# Side-chain swaps in an antibody Fv against an archaeal TrmB domain protein

The target is an archaeal transcription regulator TrmB N-terminal domain-containing protein.

Target sequence: MSNPLGELVKALEKLSFKPSDVRIYSLLLERGGMRVSEIARELDLSARFVRDRLKVLLKRGFVRREIVEKGWVGYIYSAEKPEKVLKEFKSSILGEIERIEKMFTD

Starting Fv, numbered sequentially along each chain: VH: QVQLVQSGAEVKKPGASVKVSCKGSGYNFISHSTHWVRQAPGQRLEWIGEISLMSDEIKYNQKFKGRVTLTVDISASTAYMELSSLRSEDTAVYYCARLGTTDSFDIWGQGTLVTVSS VL: DVVMTQSPLSLPVTPGEPASISCRSSQSLVAEDGYTQLNWYLQKPGQSPQLLIYGASNRDSGVPDRFSGSGSGTDFTLKISRVEAEDVGVYYCMQTFESPFTFGQGTKVEIK

This is the structural model for those sequences.
């Protein structure tokens, strides 16, 4: 039997953002599509860390990526429109709220 | 200017512990992970571990399992590496380094010689 | 663990001549975004290591253009087009693709 308090904490952590996530998203909104190395340099973050946060943002539907071919395969990342991002975030919050409510009422 | 300044040389007996400090200045200390690397006399460089405040992660090389503790004092912009249960083969120069935006150690400390002898 | 293998381990050179150092990794170092996580360092006698090359082929700021890196995947080369006396020391490749970060054995470059 799962611990309902532990599941609540996990859900809050899943829905939260790091301050760097906001910085990455805002930069992409302002500048358009960027490579990881460009984002890392602009924000003074390691490319490793930027890559890890972009994976999270990509999964959440906050950014998209497209392939660039110049003899090798690489990605350019772009911000999704704020309207779409807000819709995705609201849906995620509501989904987690419903899941947790069910655990407490059952 | 960006730099890492380490604590001074140490002489220890087997079984003791050592704690080496690494003070960062001239950059956003929180934004970059701090890594520890050692070099025994005549040997290659060997990665010990990393501490990252941004990703909230500490990683250790399994070779040192249970003997290394990495910590940070954020207010002092200082990283620490503590190595316990010292052995003579732990005699080495210990370096700290930051991981830069290019996923490279672009800044290194000056090194701290730790000598373990009976 | 990713194994990094350098050759040669000792490289006596004549000043003004070219030098070449090989590094091989036990697996690809190319990240999902196409970046190659391979670095080269020089450790001059009595000094801390210093970064020469990042991303397999990019010179760090202030590194002379006689240094060049090439390769991708698992095979990498550092070249010095004309060796100078100040280039003596031990050269290391290092991968940052996965923990633990690992170094090659080092290549000691010295003047004949």
């Amino acid at each position: 039997m799962s611990n309902p308090l532990g599941e609540l904490v996990k859900a809050l952590e899943k829905l939260s953002f790091k301050p760097s996530d906001v910085r990455i998203y805002s930069l992409l909104l302002e500048r358009g599509g960027m490579r990881v190395s460009e984002i890392a340099r602009e924000l003074d973050l390691s490319a490793r860390f930027v890559r890890d946060r972009l994976k999270v943002l990509l999964k959440r539907g906050f950014v998209r990526r497209e392939i660039v071919e110049k003899g090798w395969v690489g990605y350019i990342y772009s911000a999704e429109k704020p309207e779409k991002v807000l819709k995705e975030f609201k849906s995620s919050i509501l989904g987690e709220i419903e899941r947790i409510e069910k655990m407490f009422t059952d | 200017q960006v730099q890492l300044v380490q604590s001074g040389a140490e002489v220890k007996k087997p079984g003791a512990s050592v704690k080496v400090s690494c003070k960062g200045s001239g950059y956003n200390f929180i934004s970059h992970s701090t890594h520890w690397v050692r070099q025994a006399p005549g040997q290659r460089l060997e990665w010990i571990g990393e501490i990252s405040l941004m990703s909230d992660e500490i990683k250790y090389n399994q070779k040192f399992k249970g003997r290394v503790t990495l910590t940070v004092d954020i207010s002092a912009s200082t990283a620490y590496m503590e190595l316990s249960s010292l052995r003579s083969e732990d005699t080495a120069v210990y370096y700290c380094a930051r991981l830069g935006t290019t996923d490279s150690f672009d800044i290194w400390g000056q090194g701290t010689l730790v000598t373990v002898s009976s | 663990d990713v194994v990094m293998t350098q050759s040669p381990l000792s490289l006596p050179v004549t000043p003004g001549e070219p030098a070449s150092i090989s590094c091989r990794s036990s697996q690809s170092l190319v990240a999902e975004d196409g970046y190659t996580q391979l670095n080269w360092y020089l450790q001059k006698p009595g000094q801390s290591p210093q970064l020469l090359i990042y991303g397999a082929s990019n010179r760090d700021s202030g590194v002379p253009d006689r240094f060049s890196g090439s390769g991708s995947g698992t095979d990498f080369t550092l070249k010095i087009s004309r060796v100078e006396a100040e280039d003596v020391g031990v050269y290391y490749c290092m991968q940052t693709f996965e923990s633990p970060f690992t170094f090659g054995q080092g290549t000691k470059v010295e003047i004949k």

All structures and outcomes below are computed predictions that have not been checked by experiment.

## Round 1: heavy-chain H32F, light-chain Q37A

Heavy-chain H32F with light-chain Q37A underperforms the starting design in silico. The phenylalanine lies against target D44, L45 and S46 but cannot keep the histidine's hydrogen bond to D44. The alanine gives up faint contacts with target R48 and R51, and R48 switches its salt bridge from heavy-chain E50 to heavy-chain D103. The lost polar contacts may outweigh the gains, and neither swap is kept.

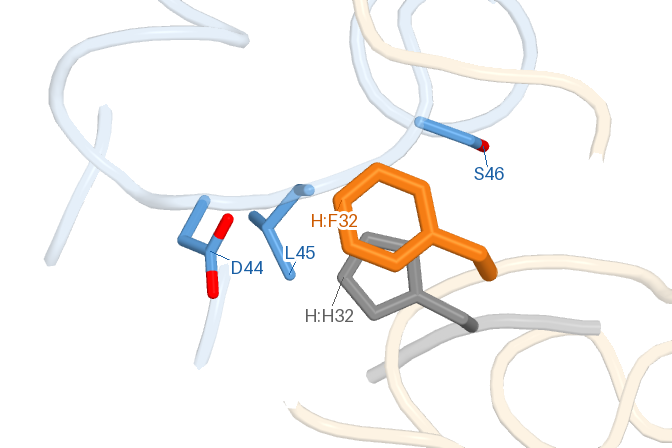
Heavy-chain H32F beside target D44, L45 and S46, with the old side chain gray, the new one orange and target residues blue. Dashes in these pictures mark polar contacts in a single prediction; the text counts only contacts that most of the models share.

## Round 2: heavy-chain L99Y/T101R

Heavy-chain L99Y/T101R is predicted to diminish binding sharply relative to the start. Heavy-chain L99 only grazes the target, whereas T101 nestles among target A40, R41, D44 and L45 and shares a backbone hydrogen bond with A47. The variant cannot be placed reliably, so repulsion from target R41 or crowding by the tyrosine remains conjecture.

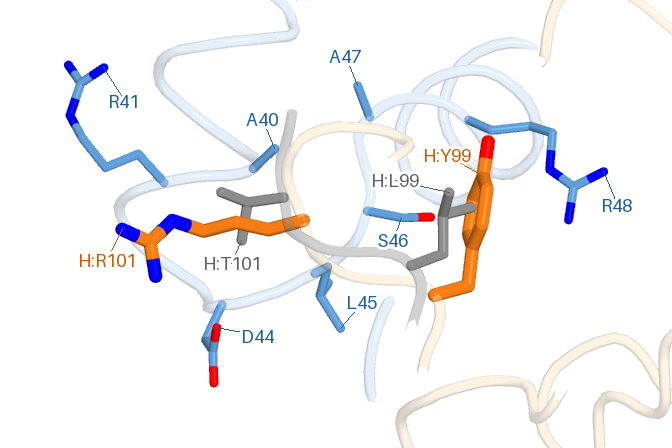
Heavy-chain L99Y/T101R with target A40, R41 and D44 through R48.

## Round 3: heavy-chain S52D, light-chain Q37A

Combining heavy-chain S52D with light-chain Q37A gives a poorer predicted binder than the start. The aspartate forms a salt bridge with target R48 where serine has no lasting contact, while the alanine again loses the glutamine's light touch on target R48 and R51. The contacts do not readily explain the decline. Light-chain Q37A, shared with round 1, is a suspect but is not tested alone.

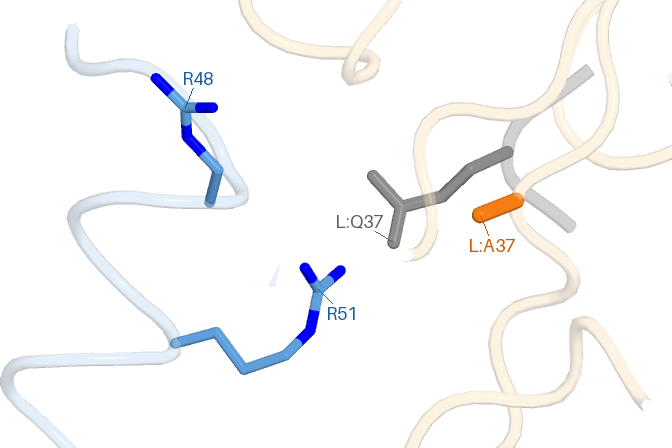
Light-chain Q37A near target R48 and R51.

## Round 4: heavy-chain T101H, light-chain Q37L

With heavy-chain T101H and light-chain Q37L, predicted binding is essentially unchanged, and the start remains the best design so far. The histidine retains contact with target A40 and R41 and hydrogen-bonds to D44. The backbone bond to target A47 passes from heavy-chain position 101 to G100, which may compensate for the contacts lost. The leucine only brushes target R51.

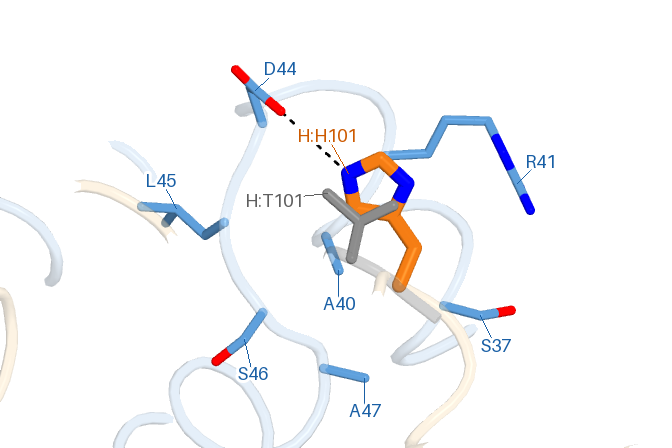
Heavy-chain T101H among target A40, R41, D44 and A47.

## Round 5: heavy-chain S31D/G100E

Against the start, heavy-chain S31D/G100E is computed to be strongly unfavorable. The original serine sits at the edge of target D44, L45 and S46, and the glycine just reaches S46. No dependable complex emerges for the variant. An aspartate could repel target D44, and replacing glycine could strain the heavy-chain CDR-H3 loop.

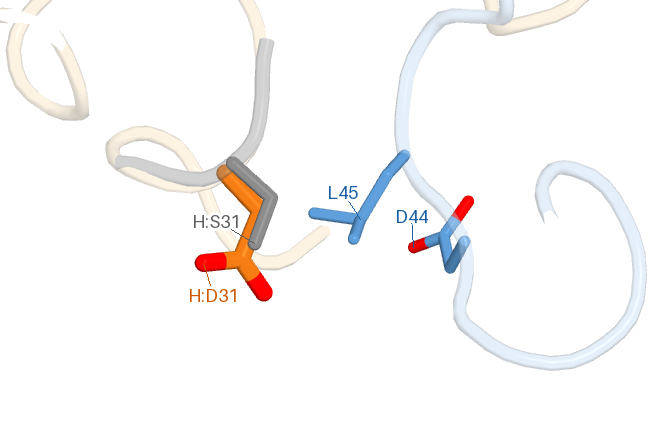
Heavy-chain S31D, laid onto the earlier design's pose, near target D44 and L45.

## Round 6: heavy-chain H35D/T101V

Heavy-chain H35D/T101V underperforms the start by a wide margin in silico. Valine matches threonine's shape but removes a hydroxyl from the site beside target R41 and D44. The aspartate adds a charge, possibly a buried one, where histidine scarcely reaches target R48. With the variant's placement uncertain, the cause is unresolved.

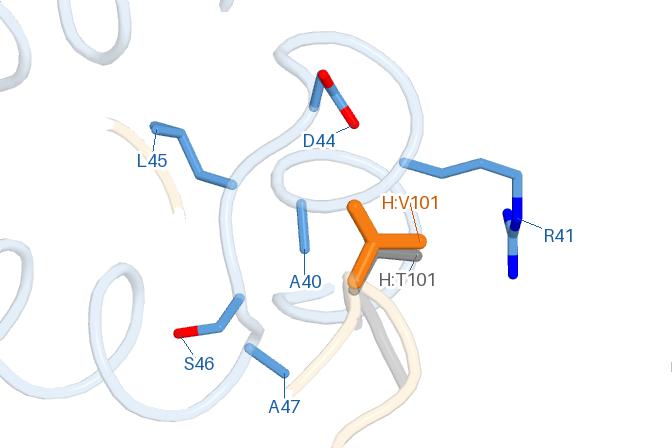
Heavy-chain T101V with target A40, R41 and D44 through A47.

## Round 7: heavy-chain S55T/D103T

The modelled interface deteriorates severely when heavy-chain S55T/D103T is applied to the start. Heavy-chain S55 originally rests against target F49, while heavy-chain D103 hydrogen-bonds to the backbone of target A47 and R48 and pairs with R51. A carboxylate suits this spot, where a helix begins and is likely to expose backbone amides. The variant has no trustworthy arrangement, but losing that acid is a plausible cause.

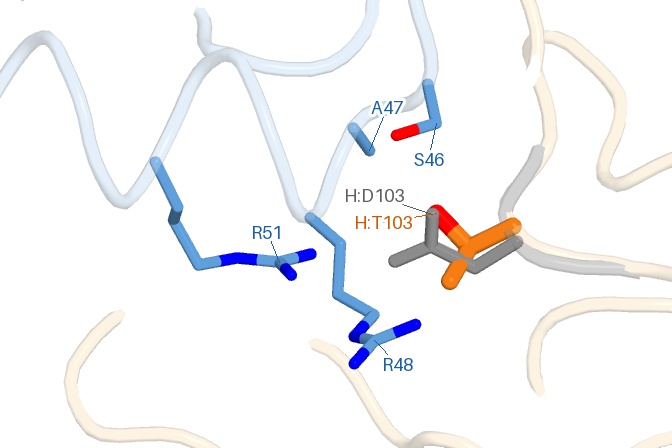
Heavy-chain D103T, laid onto the earlier design's pose, with target S46, A47, R48 and R51.

## Round 8: heavy-chain N28L/D103S

Heavy-chain N28L/D103S yields a much poorer predicted binder than the start. The asparagine makes only a glancing contact with target D44, whereas serine cannot replace the aspartate's salt bridge to target R51. The new contacts are again uncertain. Two large declines with different partner swaps suggest that a hydroxyl is no substitute for the acid at heavy-chain position 103.

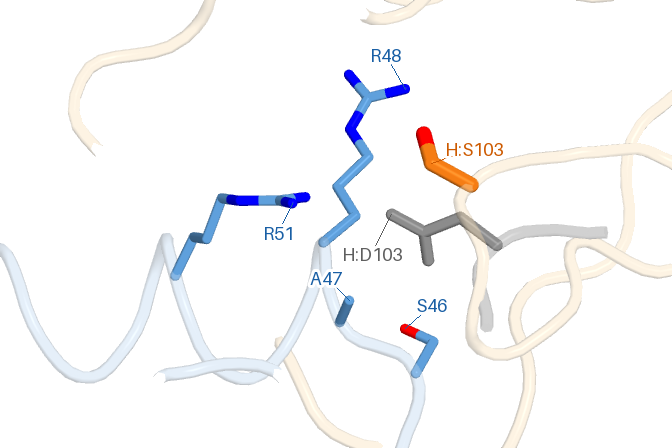
Heavy-chain D103S facing target S46, A47, R48 and R51.

## Round 9: heavy-chain S31N/S52D

Heavy-chain S31N/S52D outperforms the start in silico and becomes the best design so far. Asparagine reaches farther than serine, hydrogen-bonding to the backbone of target D44 and leaning on L45 without the charge introduced in round 5. The aspartate adds a salt bridge to target R48, and the like charge of heavy-chain K59 no longer lies close to that arginine. The same bridge forms in round 3, so it does not ensure a gain by itself.

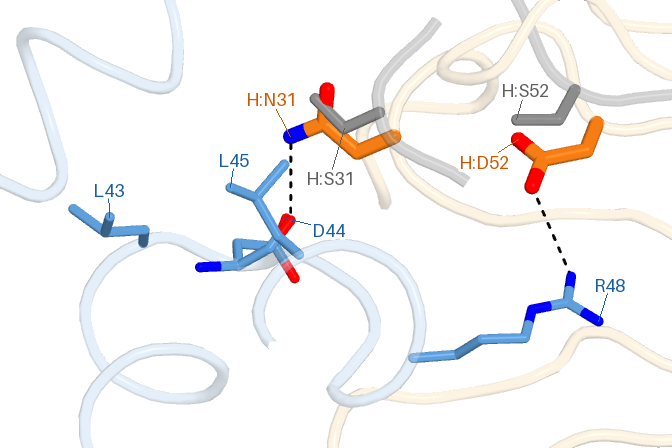
Heavy-chain S31N/S52D with target L43, D44, L45 and R48.

## Round 10: light-chain G34F/F101N

Adding light-chain G34F/F101N to the round 9 design is predicted to boost binding, and both swaps carry forward. Where glycine hardly meets the target, the new ring covers the strand formed by target V73, G74 and Y75. The asparagine gives up only a marginal contact with target R48. The added packing probably outweighs nearby losses, which include light-chain A31 against target R51 and light-chain D33 against target V36 and Y75, although the swaps are not tested separately.

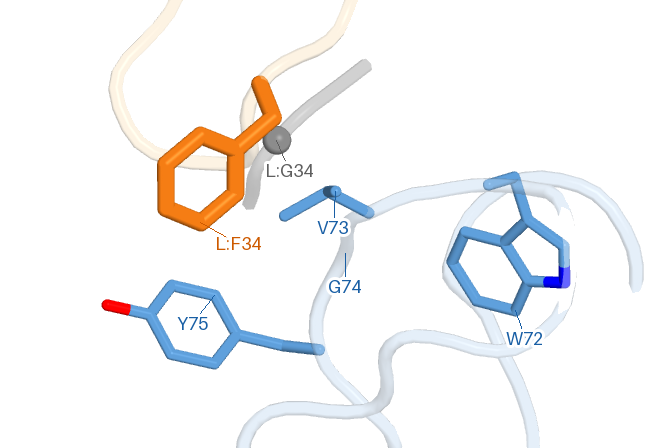
Light-chain G34F alongside target W72, V73, G74 and Y75.

## Round 11: light-chain Q37V/N101F

Light-chain Q37V/N101F is computed to be favorable relative to round 10, giving a new best design so far. Valine, like glutamine, only skims target R51, and the restored phenylalanine just reaches target R48, so direct contacts explain little. Nearby, light-chain A31 regains its contact with target R51, as does light-chain D33 with target V36. One or both swaps may help seat the CDR-L1 loop.

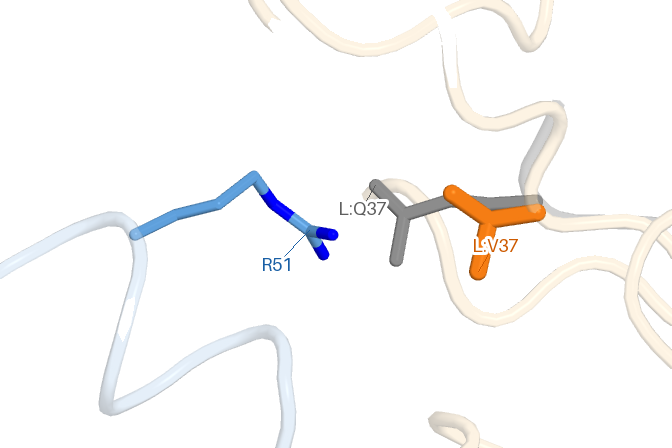
Light-chain Q37V near target R51.

## Round 12: heavy-chain T101Y, light-chain D33S

With heavy-chain T101Y and light-chain D33S, the modelled interface deteriorates greatly from round 11. Tyrosine keeps the threonine's packing partners and hydrogen-bonds to target D44, while the backbone bond to target A47 shifts to heavy-chain G100. The serine touches target Y75 but loses the aspartate's salt bridge to R51 and contact with V36. Because a similar heavy-chain rearrangement is tolerated in round 4, the missing salt bridge seems the likelier cause.

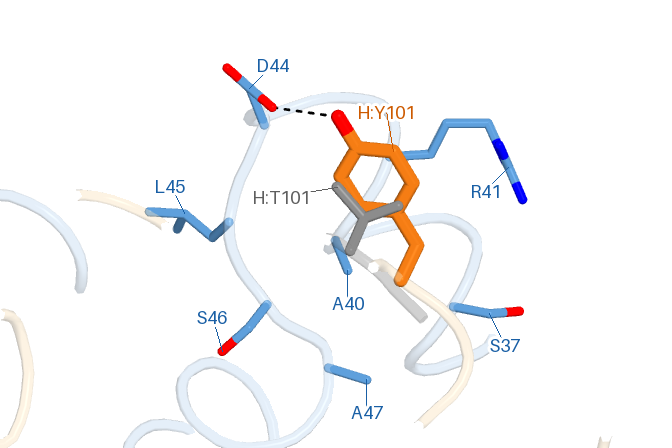
Heavy-chain T101Y among target A40, R41, D44, L45 and A47.

## Round 13: heavy-chain H32F/M54S

Heavy-chain H32F/M54S is predicted to diminish binding steeply compared with round 11. Phenylalanine again trades the hydrogen bond to target D44 for broader packing. Serine still meets target F49 but lacks the methionine's contact with L45 and its backbone hydrogen bond to K18. Heavy-chain T101 also loses touch with target D44 and L45, suggesting a looser fit around this target loop.

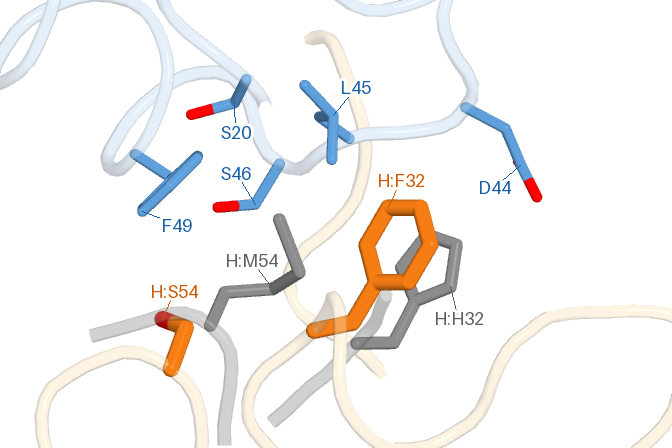
Heavy-chain H32F/M54S with target S20, D44, L45, S46 and F49.

## Round 14: heavy-chain N31V/E50M

In silico, heavy-chain N31V/E50M heavily underperforms the round 11 design. Valine's side chain cannot reproduce the asparagine's hydrogen bond to the target D44 backbone, and methionine cannot form the glutamate's salt bridge with target R48. Either loss could matter, but the modelled complex is too uncertain to show the new contacts.

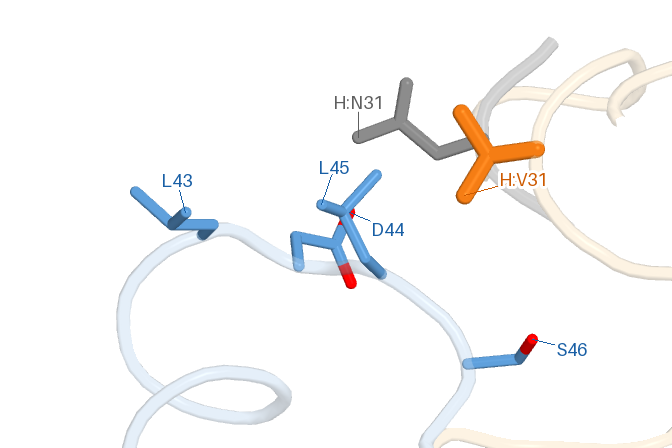
Heavy-chain N31V next to target L43, D44, L45 and S46.

## Round 15: heavy-chain H32E, light-chain Y35E

Pairing heavy-chain H32E with light-chain Y35E is computed to be highly unfavorable against round 11. The histidine hydrogen-bonds to target D44, which a glutamate would be expected to repel. The tyrosine has only slight contact with target R51, though it could help shape its own loop. Both explanations are tentative, as no reliable binding mode emerges.

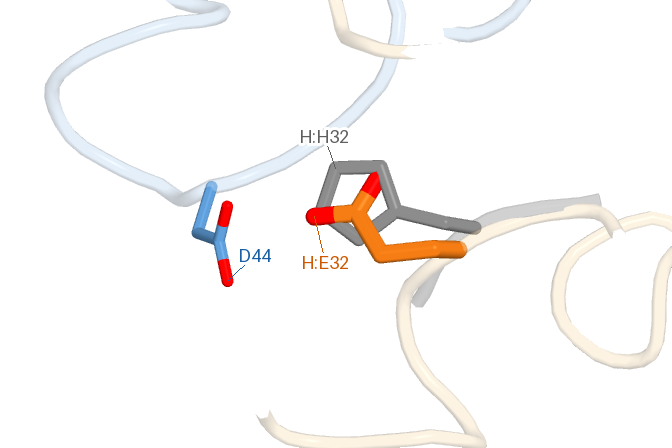
Heavy-chain H32E, laid onto the earlier design's pose, beside target D44.

## Heavy-chain S31N/S52D with light-chain G34F/Q37V

The round 11 design is the best overall and a far better predicted binder than the start. It carries heavy-chain S31N/S52D and light-chain G34F/Q37V, with light-chain F101 back to its original identity.

Final sequence: VH: QVQLVQSGAEVKKPGASVKVSCKGSGYNFINHSTHWVRQAPGQRLEWIGEIDLMSDEIKYNQKFKGRVTLTVDISASTAYMELSSLRSEDTAVYYCARLGTTDSFDIWGQGTLVTVSS VL: DVVMTQSPLSLPVTPGEPASISCRSSQSLVAEDFYTVLNWYLQKPGQSPQLLIYGASNRDSGVPDRFSGSGSGTDFTLKISRVEAEDVGVYYCMQTFESPFTFGQGTKVEIK

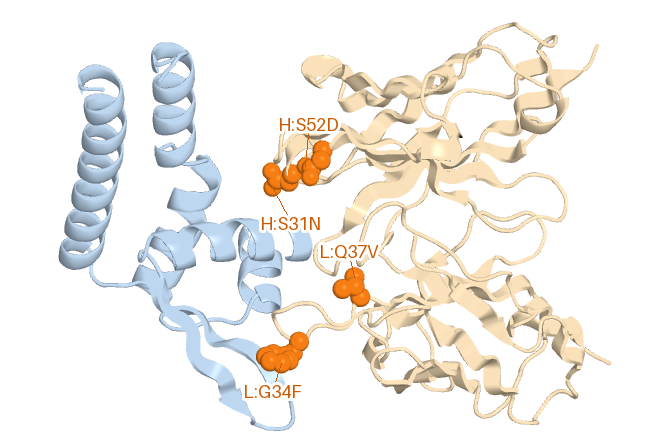
The whole final complex, with the target pale blue, the binder pale orange and side chains that differ from the start as orange spheres.

The predictions favor acids facing the target's basic helix: heavy-chain E50 and D52 for target R48, heavy-chain D103 and light-chain D33 for target R51, and light-chain E32 for target K55. Heavy-chain D103 also engages the backbone of that helix. Around target D44, they favor hydrogen-bonding side chains without negative charge, namely heavy-chain N31 and H32.

For packing, the favored design places heavy-chain M54 against target L45 and F49, and the aromatic light-chain F34 over target V73 through Y75. Heavy-chain T101 fits beside target A40 and R41, where histidine also appears tolerable. At light-chain position 37, valine accompanies a predicted gain and alanine accompanies declines.

The predictions argue against removing the acids at heavy-chain positions 50 and 103 or light-chain position 33, putting acidic or nonpolar side chains at heavy-chain positions 31 and 32, and shortening heavy-chain M54. Because the swaps come in pairs, each preference for a single position remains an inference.